# Exploring a nanobody interface on Kurthia thioredoxin

The target was thioredoxin from Kurthia, a member of a family of small proteins that reduce disulfide bonds. The binder was a nanobody, a single antibody domain with three variable loops, CDR1 to CDR3.

Target sequence: MSILHITNPQQINEQVATNKMVVLNFWATWCGPCRMFAEVLEQLDDNNDDIQVLKVNVDEHPEISEKFDVMGIPHTRVILNNSMYEPLVGHIPLEQLEPMLRSEIDGQ

Starting nanobody sequence: QVQLQESGGGLVQAGGSLRLSCAVSGITFSTYFMYWYRQAPGKQRELVAIIFPNGVTDYADSAKGRFTISRDNTKNTVYLQMDNLKPEDTAVYYCNAWDASSDYWGQGTQVTVSS

Structure prediction before any mutation:
């Protein structure tokens, strides 16, 4: 899969409808932890065919980040089976993130 | 042309329930993200719940486990079922429709929870 850069909230709705899990990440270029987390998200996407990563640049699309109540970045929402999970804030190492997400998917 | 009309508010005792409705006209309802917000006197407006066009939902911490957002695309209506109401839920509740290019708001409905 490829990471999708979102410019329109309808893209979020479309990807949720067609993928097992969606990982929605809010970021900006000036955010150091966001750059580190981008590497984690790329590996997550590369390793998992059933996880679609979506990225929203908060400087390019402040209206989307406002409507998702994003207060700080990196900010990540996980969507699985019409359930939106609690926000994950900040950088999370792959060895912590990936097993957590696999557990949710495999427990379905 | 575009109208969002909230209803179902009123006075209720603590522990009680209310169901808010928001009837929507003048847009393609099925493609809009629908929201409930609330604003108590002297406080900032706060998010209560979101429902996606496809039915995905999310809730503010204050609403989780007590409130349920739902939508009926055949009736162009979004609902908020509010159970186990508390005095701190007293506020004007606003319906909101958003699709990135448009952001429409209702006039609000008053909910008052007495102890």
């Amino acid at each position: 899969m490829s990471i999708l850069h979102i410019t329109n909230p309808q893209q979020i709705n479309e990807q949720v409808a067609t993928n097992k899990m969606v990982v929605l990440n809010f970021w900006a270029t000036w955010c150091g932890p966001c750059r580190m987390f981008a590497e984690v998200l790329e590996q997550l996407d590369d390793n998992n065919d059933d996880i679609q990563v979506l990225k929203v640049n908060v400087d390019e699309h402040p209206e989307i980040s406002e409507k998702f109540d994003v207060m700080g970045i990196p900010h990540t929402r996980v969507i699985l089976n019409n359930s939106m999970y609690e926000p994950l804030v900040g950088h999370i190492p792959l060895e912590q993130l990936e097993p957590m997400l696999r557990s949710e998917i495999d427990g379905q | 042309q575009v109208q969002l009309q909230e209803s179902g508010g009123g006075l209720v005792q603590a522990g009680g329930s209310l169901r808010l409705s928001c009837a929507v006209s003048g847009i393609t309802f099925s493609t809009y993200f629908m929201y409930w917000y609330r604003q108590a006197p002297g406080k900032q407006r706060e998010l209560v719940a979101i429902i996606f066009p496809n039915g995905v939902t999310d809730y503010a911490d204050s609403a989780k486990g007590r409130f349920t957002i739902s939508r009926d695309n055949t009736k162009n209506t979004v609902y908020l079922q509010m159970d186990n109401l508390k005095p701190e839920d007293t506020a004007v509740y606003y319906c909101n429709a958003w699709d990135a290019s448009s952001d429409y708001w209702g006039q609000g409905t008053q909910v008052t929870v007495s102890s």

Residues are numbered sequentially along each chain, without an antibody numbering scheme. The site on thioredoxin spanned helical residues from Pro9 to Ala17 and from Glu63 to Phe68, the strand residues Arg77 and Ile79, and loop residues including Asn82 and Met84. At the start, the nanobody's CDR2 lay against Asn13, Phe68 and Met84, while CDR3 reached Pro9 and Lys67.

All structures and changes in binding described here are computational predictions, not experimental observations. A script chose the mutations, and each mutant was built on and compared with the working design, the best one up to that point.

## 1. Position 53

Changing proline 53 to leucine in CDR2 was expected to reduce affinity sharply. The proline had rested against the target's Asn13, and the mutant could not be docked with confidence. Proline restricts the backbone, so it may have helped hold the loop in shape.

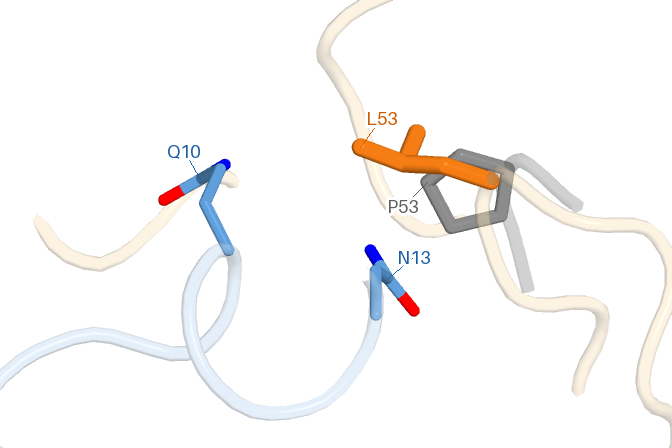
Proline 53 to leucine near Gln10 and Asn13, with the old side chain in gray, the new one in orange and target residues in blue. The close-ups each come from a single predicted structure, whose polar contacts are dashed; the description keeps to bonds found in a majority of the models.

## 2. Position 58

With aspartate 58 changed to serine in CDR2, predicted affinity rose. The aspartate had formed a salt bridge with the target's Arg77 and touched Met84. Serine hydrogen-bonded to Arg77 instead and kept the Met84 contact. Elsewhere, the nanobody's Val56 gained contact with Met84 and its Lys64 packed against Glu86, while its Trp98 lost touch with Glu63.

A small, neutral group may be easier to accommodate beside a methionine than a charge. This mutant became the working design.

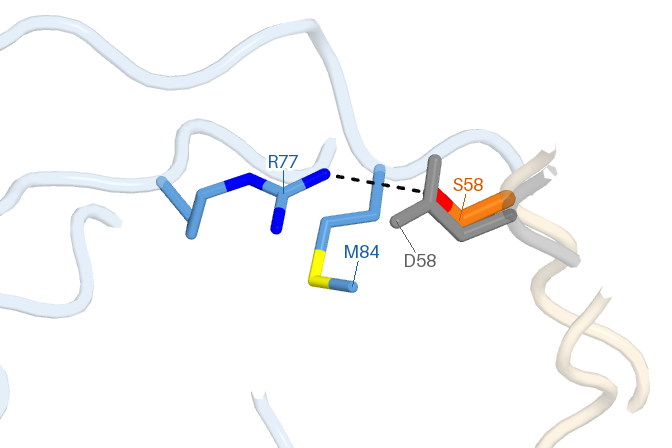
Aspartate 58 to serine, beside the target's Arg77 and Met84.

## 3. Position 52

The mutant taking phenylalanine 52 to tyrosine came out far behind in the prediction. This CDR2 ring had nestled against the target's Phe68, Ile79 and Met84, and no reliable complex emerged with tyrosine. Its added hydroxyl may have found neither room nor a polar partner on that hydrophobic patch.

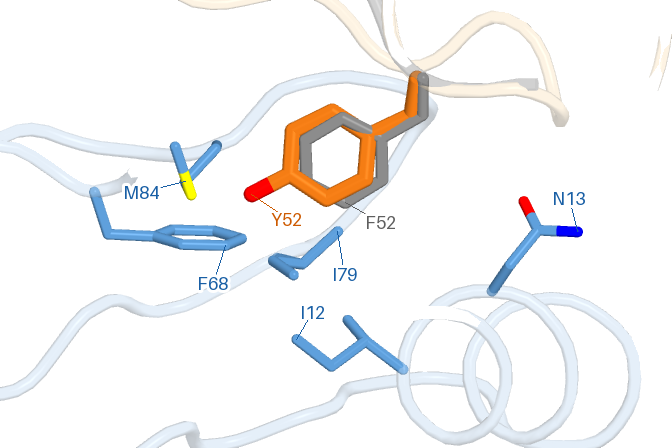
Phenylalanine 52 to tyrosine, overlaid on the earlier pose near the target's Phe68, Ile79 and Met84.

## 4. Positions 57 and 98

Pairing threonine 57 to asparagine with tryptophan 98 to aspartate was expected to give a much weaker binder. The nanobody's Thr57 had made backbone-to-backbone hydrogen bonds with the target's Asn82 and Met84, while Trp98 in CDR3 had covered Pro9, Ile64 and Lys67. The mutant's placement was uncertain. Trading a broad ring for a small charge looked costly, but the pair did not separate the two effects.

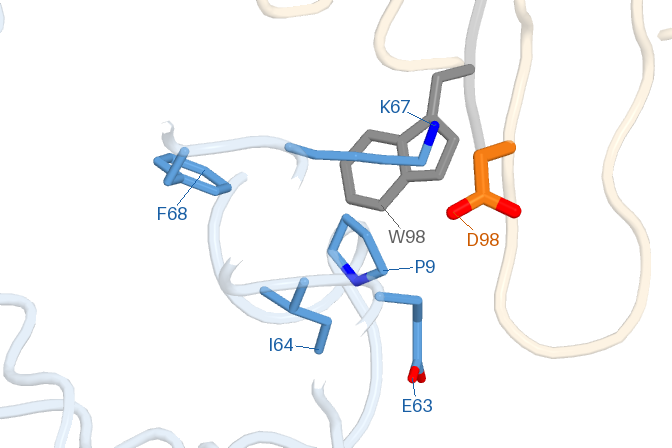
Tryptophan 98 to aspartate, near the target's Pro9, Ile64 and Lys67.

## 5. Position 52

Predicted affinity fell steeply on changing phenylalanine 52 to isoleucine. The ring's contacts with the target's Phe68, Ile79 and Met84 disappeared, and isoleucine only grazed Asn13. The nanobody's Phe33 picked up Phe68 and its Trp98 regained Glu63, evidently without making up the loss. Hydrophobicity alone seemed insufficient without the ring's reach and flat shape.

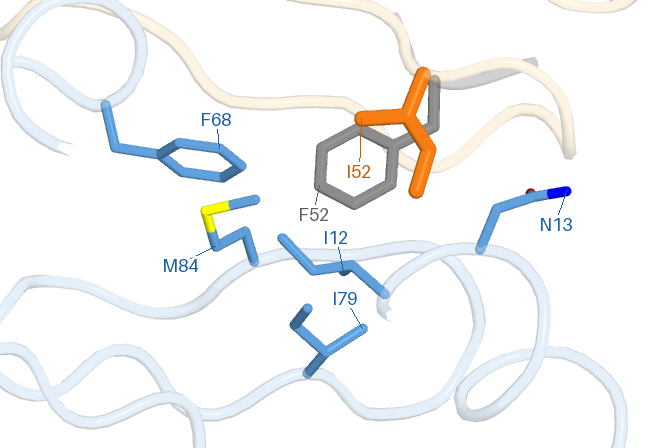
Isoleucine in place of phenylalanine 52, with the target's Asn13, Phe68, Ile79 and Met84.

## 6. Position 58

Mutating serine 58 to glutamate was expected to reduce affinity greatly. Glutamate replaced the hydrogen bond to the target's Arg77 with a salt bridge and still touched Met84, although the nanobody's Val56 lost its own Met84 contact. These contacts hardly explain so large a drop. Since serine also outperformed aspartate, the spot may suit a small, uncharged side chain.

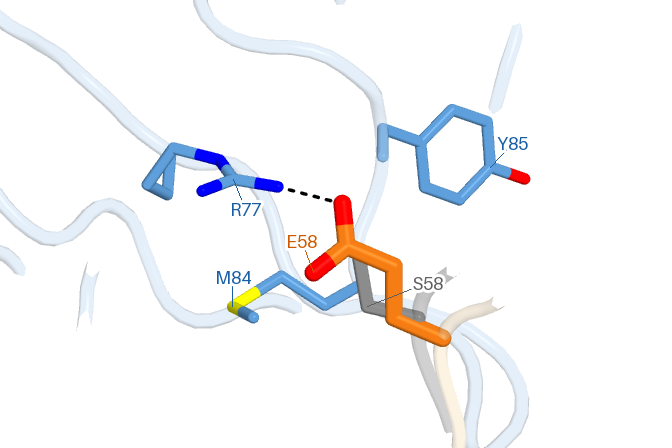
Serine 58 to glutamate, beside the target's Arg77, Met84 and Tyr85.

## 7. Positions 96 and 103

A mutant combining asparagine 96 to valine with aspartate 103 to asparagine was expected to be a far weaker binder. Both CDR3 residues had engaged the target's Lys67, Asn96 through a hydrogen bond and Asp103 through a salt bridge. No dependable binding arrangement was found. Removing an acceptor and a negative charge together may have left the lysine poorly satisfied.

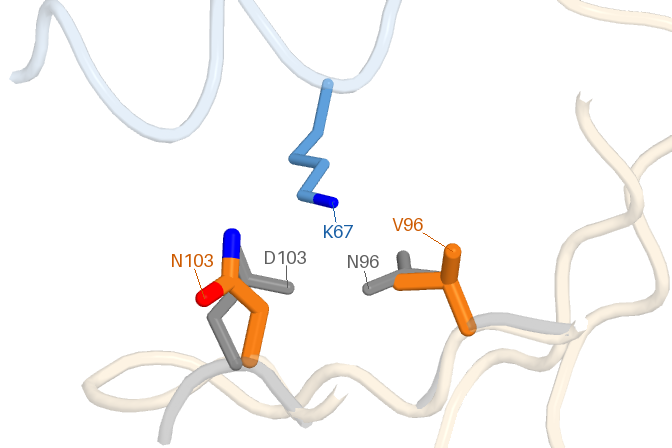
Asparagine 96 to valine and aspartate 103 to asparagine, overlaid on the earlier pose around the target's Lys67.

## 8. Position 50

Changing isoleucine 50 to phenylalanine in CDR2 was expected to enhance affinity. Isoleucine had only brushed the target's Lys67 and Met84, whereas the ring packed against Phe68 and Met84. The nanobody's Phe52 also gained Ile12 and Asn13, and its Trp98 regained Glu63, though its Val56 lost Met84. The larger side chain probably filled spare room over the hydrophobic patch, and it joined Ser58 in the working design.

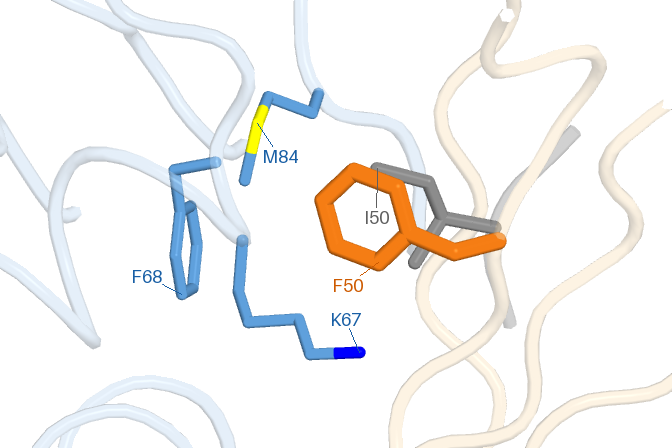
Isoleucine 50 to phenylalanine, facing the target's Lys67, Phe68 and Met84.

## 9. Position 50

Predicted affinity stayed about level when phenylalanine 50 was changed to tyrosine. The ring kept its contact with the target's Phe68 but lost Met84. The nanobody's Val56 traded Ser83 for Met84, and its Thr57 lost the backbone hydrogen bonds to Asn82 and Met84. Either aromatic ring appeared acceptable here, and the working design kept phenylalanine.

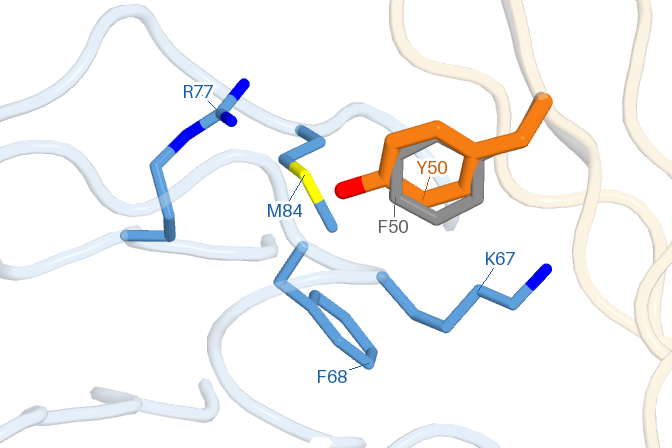
Phenylalanine 50 to tyrosine, near the target's Phe68, Arg77 and Met84.

## 10. Position 53

Mutating proline 53 to lysine left the design far behind in the prediction. The proline had sat against the target's Asn13, and the mutant had no trustworthy placement. Lysine and leucine differ greatly in polarity, so their shared result suggested that proline's compactness or rigidity mattered.

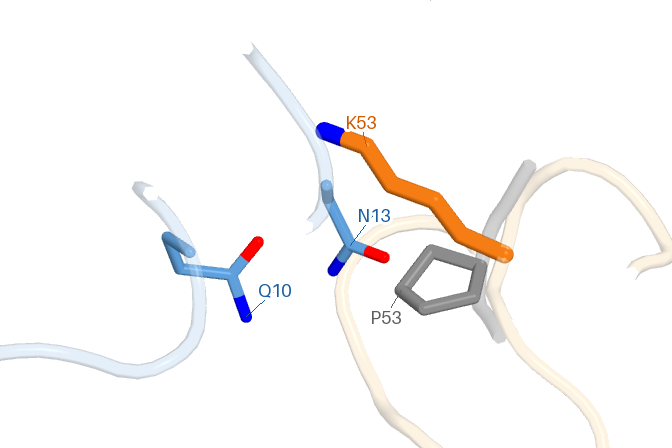
Proline 53 to lysine, near the target's Gln10 and Asn13.

## 11. Positions 55 and 96

Together, glycine 55 to tryptophan and asparagine 96 to valine were expected to reduce affinity substantially. The backbone of the nanobody's Gly55 had hydrogen-bonded to the target's Asn82, and its Asn96 side chain to Lys67. Each replacement merely skimmed its former partner. Tryptophan may have strained a turn suited to glycine, and valine's side chain cannot hydrogen-bond. Either could account for the drop.

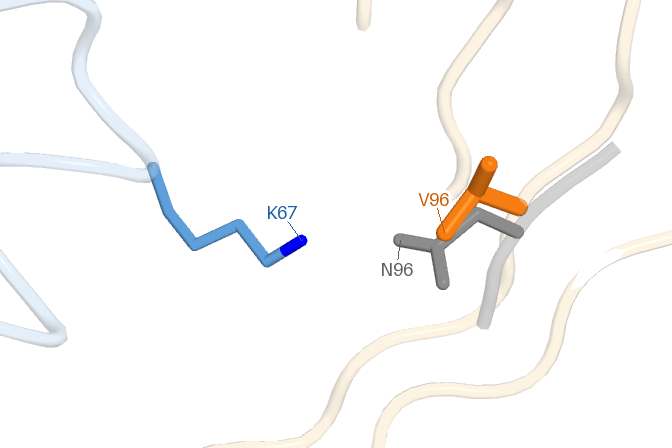
Asparagine 96 to valine, beside the target's Lys67.

## 12. Positions 52 and 56

With phenylalanine 52 to asparagine and valine 56 to glutamine, predicted affinity fell a long way. The nanobody's Phe52 had touched the target's Ile12, Asn13, Phe68, Ile79 and Met84, and its Val56 had met Val16, Ile79, Asn82 and Ser83. The complex could no longer be modelled confidently. Amides seemed a poor match for this largely nonpolar surface, though glutamine's own effect remained unknown.

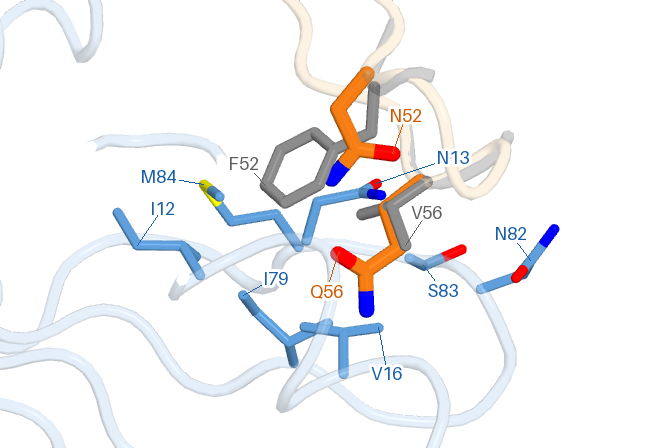
Phenylalanine 52 to asparagine and valine 56 to glutamine, overlaid on the earlier pose near the target's Val16, Ile79 and Met84.

## 13. Positions 50 and 52

Combining phenylalanine 50 to asparagine with phenylalanine 52 to valine put the mutant far behind in the prediction. Both rings had pressed against the target's Phe68 and Met84, and without them the binding geometry was uncertain. The smaller replacements presumably left much of that patch uncovered.

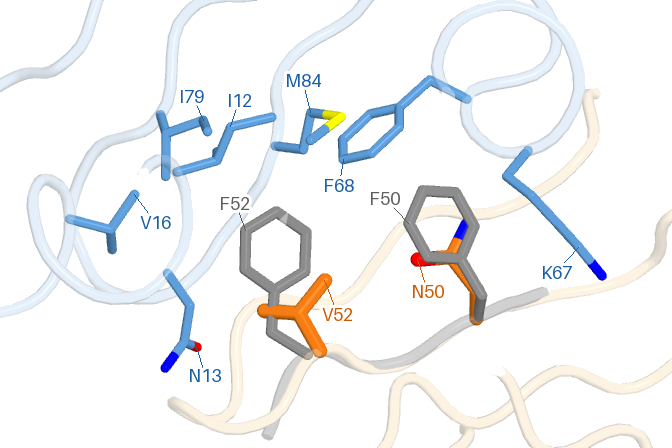
Phenylalanine 50 to asparagine and phenylalanine 52 to valine, overlaid on the earlier pose near the target's Phe68 and Met84.

## 14. Position 52

On its own, phenylalanine 52 to serine was expected to make a much weaker binder. The ring had spanned the gap from the target's Ile12 and Asn13 to Phe68, Ile79 and Met84, and the mutant yielded no convincing complex. Serine offers little nonpolar surface. Alongside the tyrosine and isoleucine results, this suggested a close fit to phenylalanine itself.

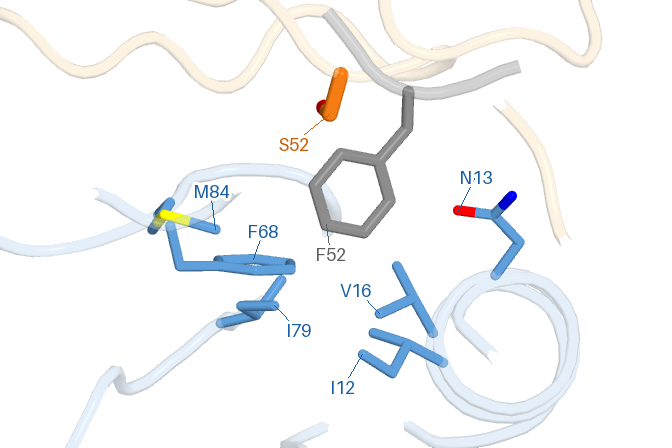
Phenylalanine 52 to serine, among the target's Ile12, Asn13, Phe68, Ile79 and Met84.

## 15. Positions 53 and 56

Predicted affinity fell sharply with proline 53 to leucine plus valine 56 to tyrosine. The proline had contacted the target's Asn13, and the valine Val16, Ile79, Asn82 and Ser83. The mutant could not be positioned reliably. Leucine 53 alone had already caused a large predicted loss, so this said little about tyrosine 56.

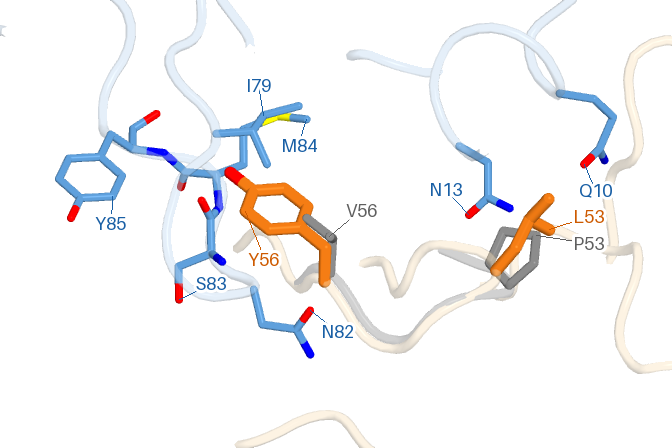
Proline 53 to leucine and valine 56 to tyrosine, overlaid on the earlier pose near the target's Asn13, Ile79 and Asn82.

## 16. Position 98

Mutating tryptophan 98 to serine was expected to reduce affinity drastically. The tryptophan had lain across the target's Pro9, Glu63, Ile64 and Lys67, and no credible docking remained without it. This single mutation suggested that the broad ring anchored CDR3, in keeping with the earlier mutant containing aspartate here.

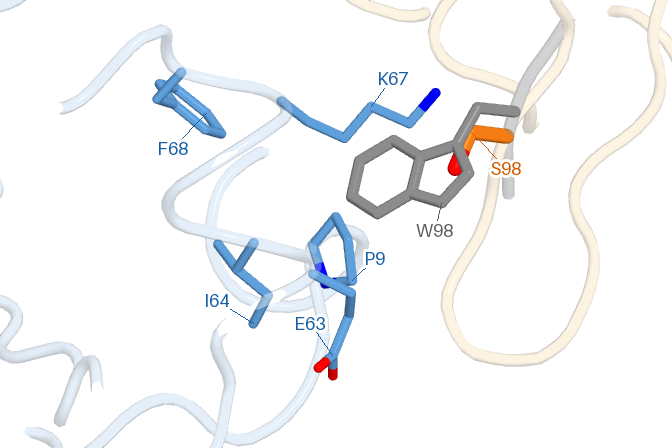
Tryptophan 98 to serine, near the target's Pro9, Glu63, Ile64 and Lys67.

## 17. Position 103

The mutant with aspartate 103 changed to tryptophan came out far behind in the prediction. Aspartate had formed a salt bridge with the target's Lys67, and the new complex was too uncertain to interpret. Lost charge, added bulk or both may have been responsible.

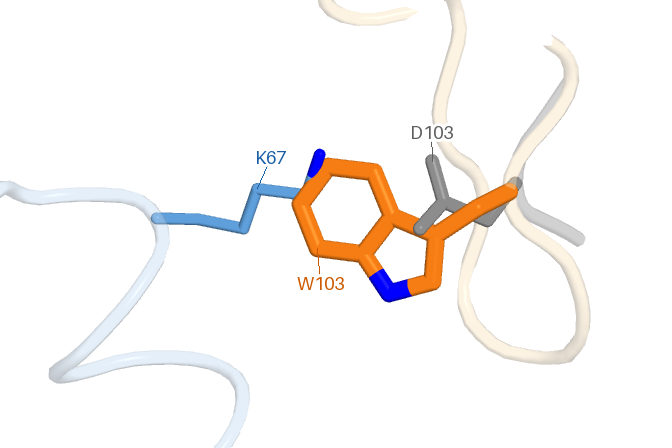
Aspartate 103 to tryptophan, overlaid on the earlier pose beside the target's Lys67.

## 18. Positions 56 and 100

With valine 56 to threonine and alanine 100 to glycine, predicted affinity rose. Threonine, similar in shape to valine, kept contact with the target's Val16, Asn82 and Ser83, gave up Ile79 and added a hydrogen bond to Asn82. Glycine loosened the contact alanine had made with Pro9. The nanobody's Asp99 gained a backbone hydrogen bond to Gln10, while its Phe52 lost Ile79.

Threonine's hydroxyl may suit the polar edge of the patch, and glycine may have let CDR3 adjust. Neither was tested alone, and both entered the working design.

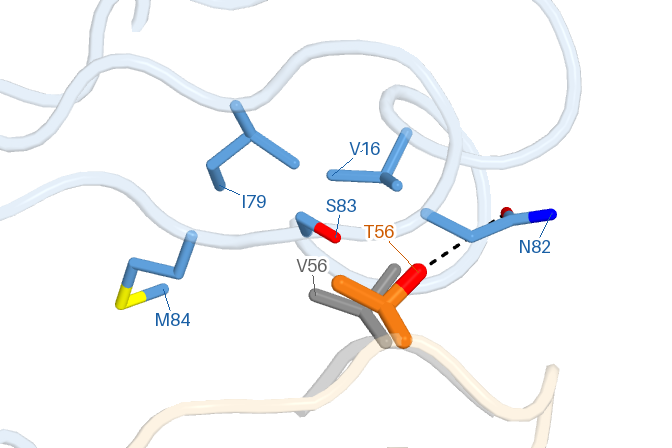
Valine 56 to threonine, near the target's Val16, Ile79, Asn82 and Ser83.

## What this target wants from a binder

The best design overall carried Phe50, Thr56, Ser58 and Gly100. It had a confidently modelled interface and was expected to be a much stronger binder than the starting nanobody.

Final nanobody sequence: QVQLQESGGGLVQAGGSLRLSCAVSGITFSTYFMYWYRQAPGKQRELVAFIFPNGTTSYADSAKGRFTISRDNTKNTVYLQMDNLKPEDTAVYYCNAWDGSSDYWGQGTQVTVSS

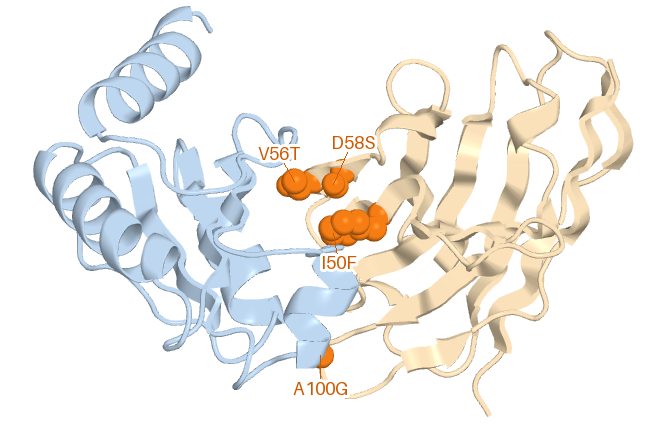
The final complex, with thioredoxin in pale blue, the nanobody in pale orange and side chains that differ from the start as orange spheres.

The predictions favored aromatic cover for the target's hydrophobic surfaces. On the nanobody, that meant phenylalanine at 52 against Phe68 and Met84, phenylalanine or tyrosine beside it at 50, and tryptophan at 98 across Pro9, Ile64 and Lys67.

Around those rings, they favored proline at 53 against the target's Asn13, a small neutral serine at 58 facing Arg77, and aspartate at 103 paired with Lys67. Threonine at 56 and glycine at 100 were supported only as a pair. Keeping the nanobody's Gly55 and Asn96 also looked prudent, although neither was changed alone.

The changes to avoid, according to the predictions, were replacing the nanobody's Phe52 or Pro53, shrinking Trp98, putting a bulky neutral residue at 103, and placing an acidic side chain at 58, even one able to form a salt bridge.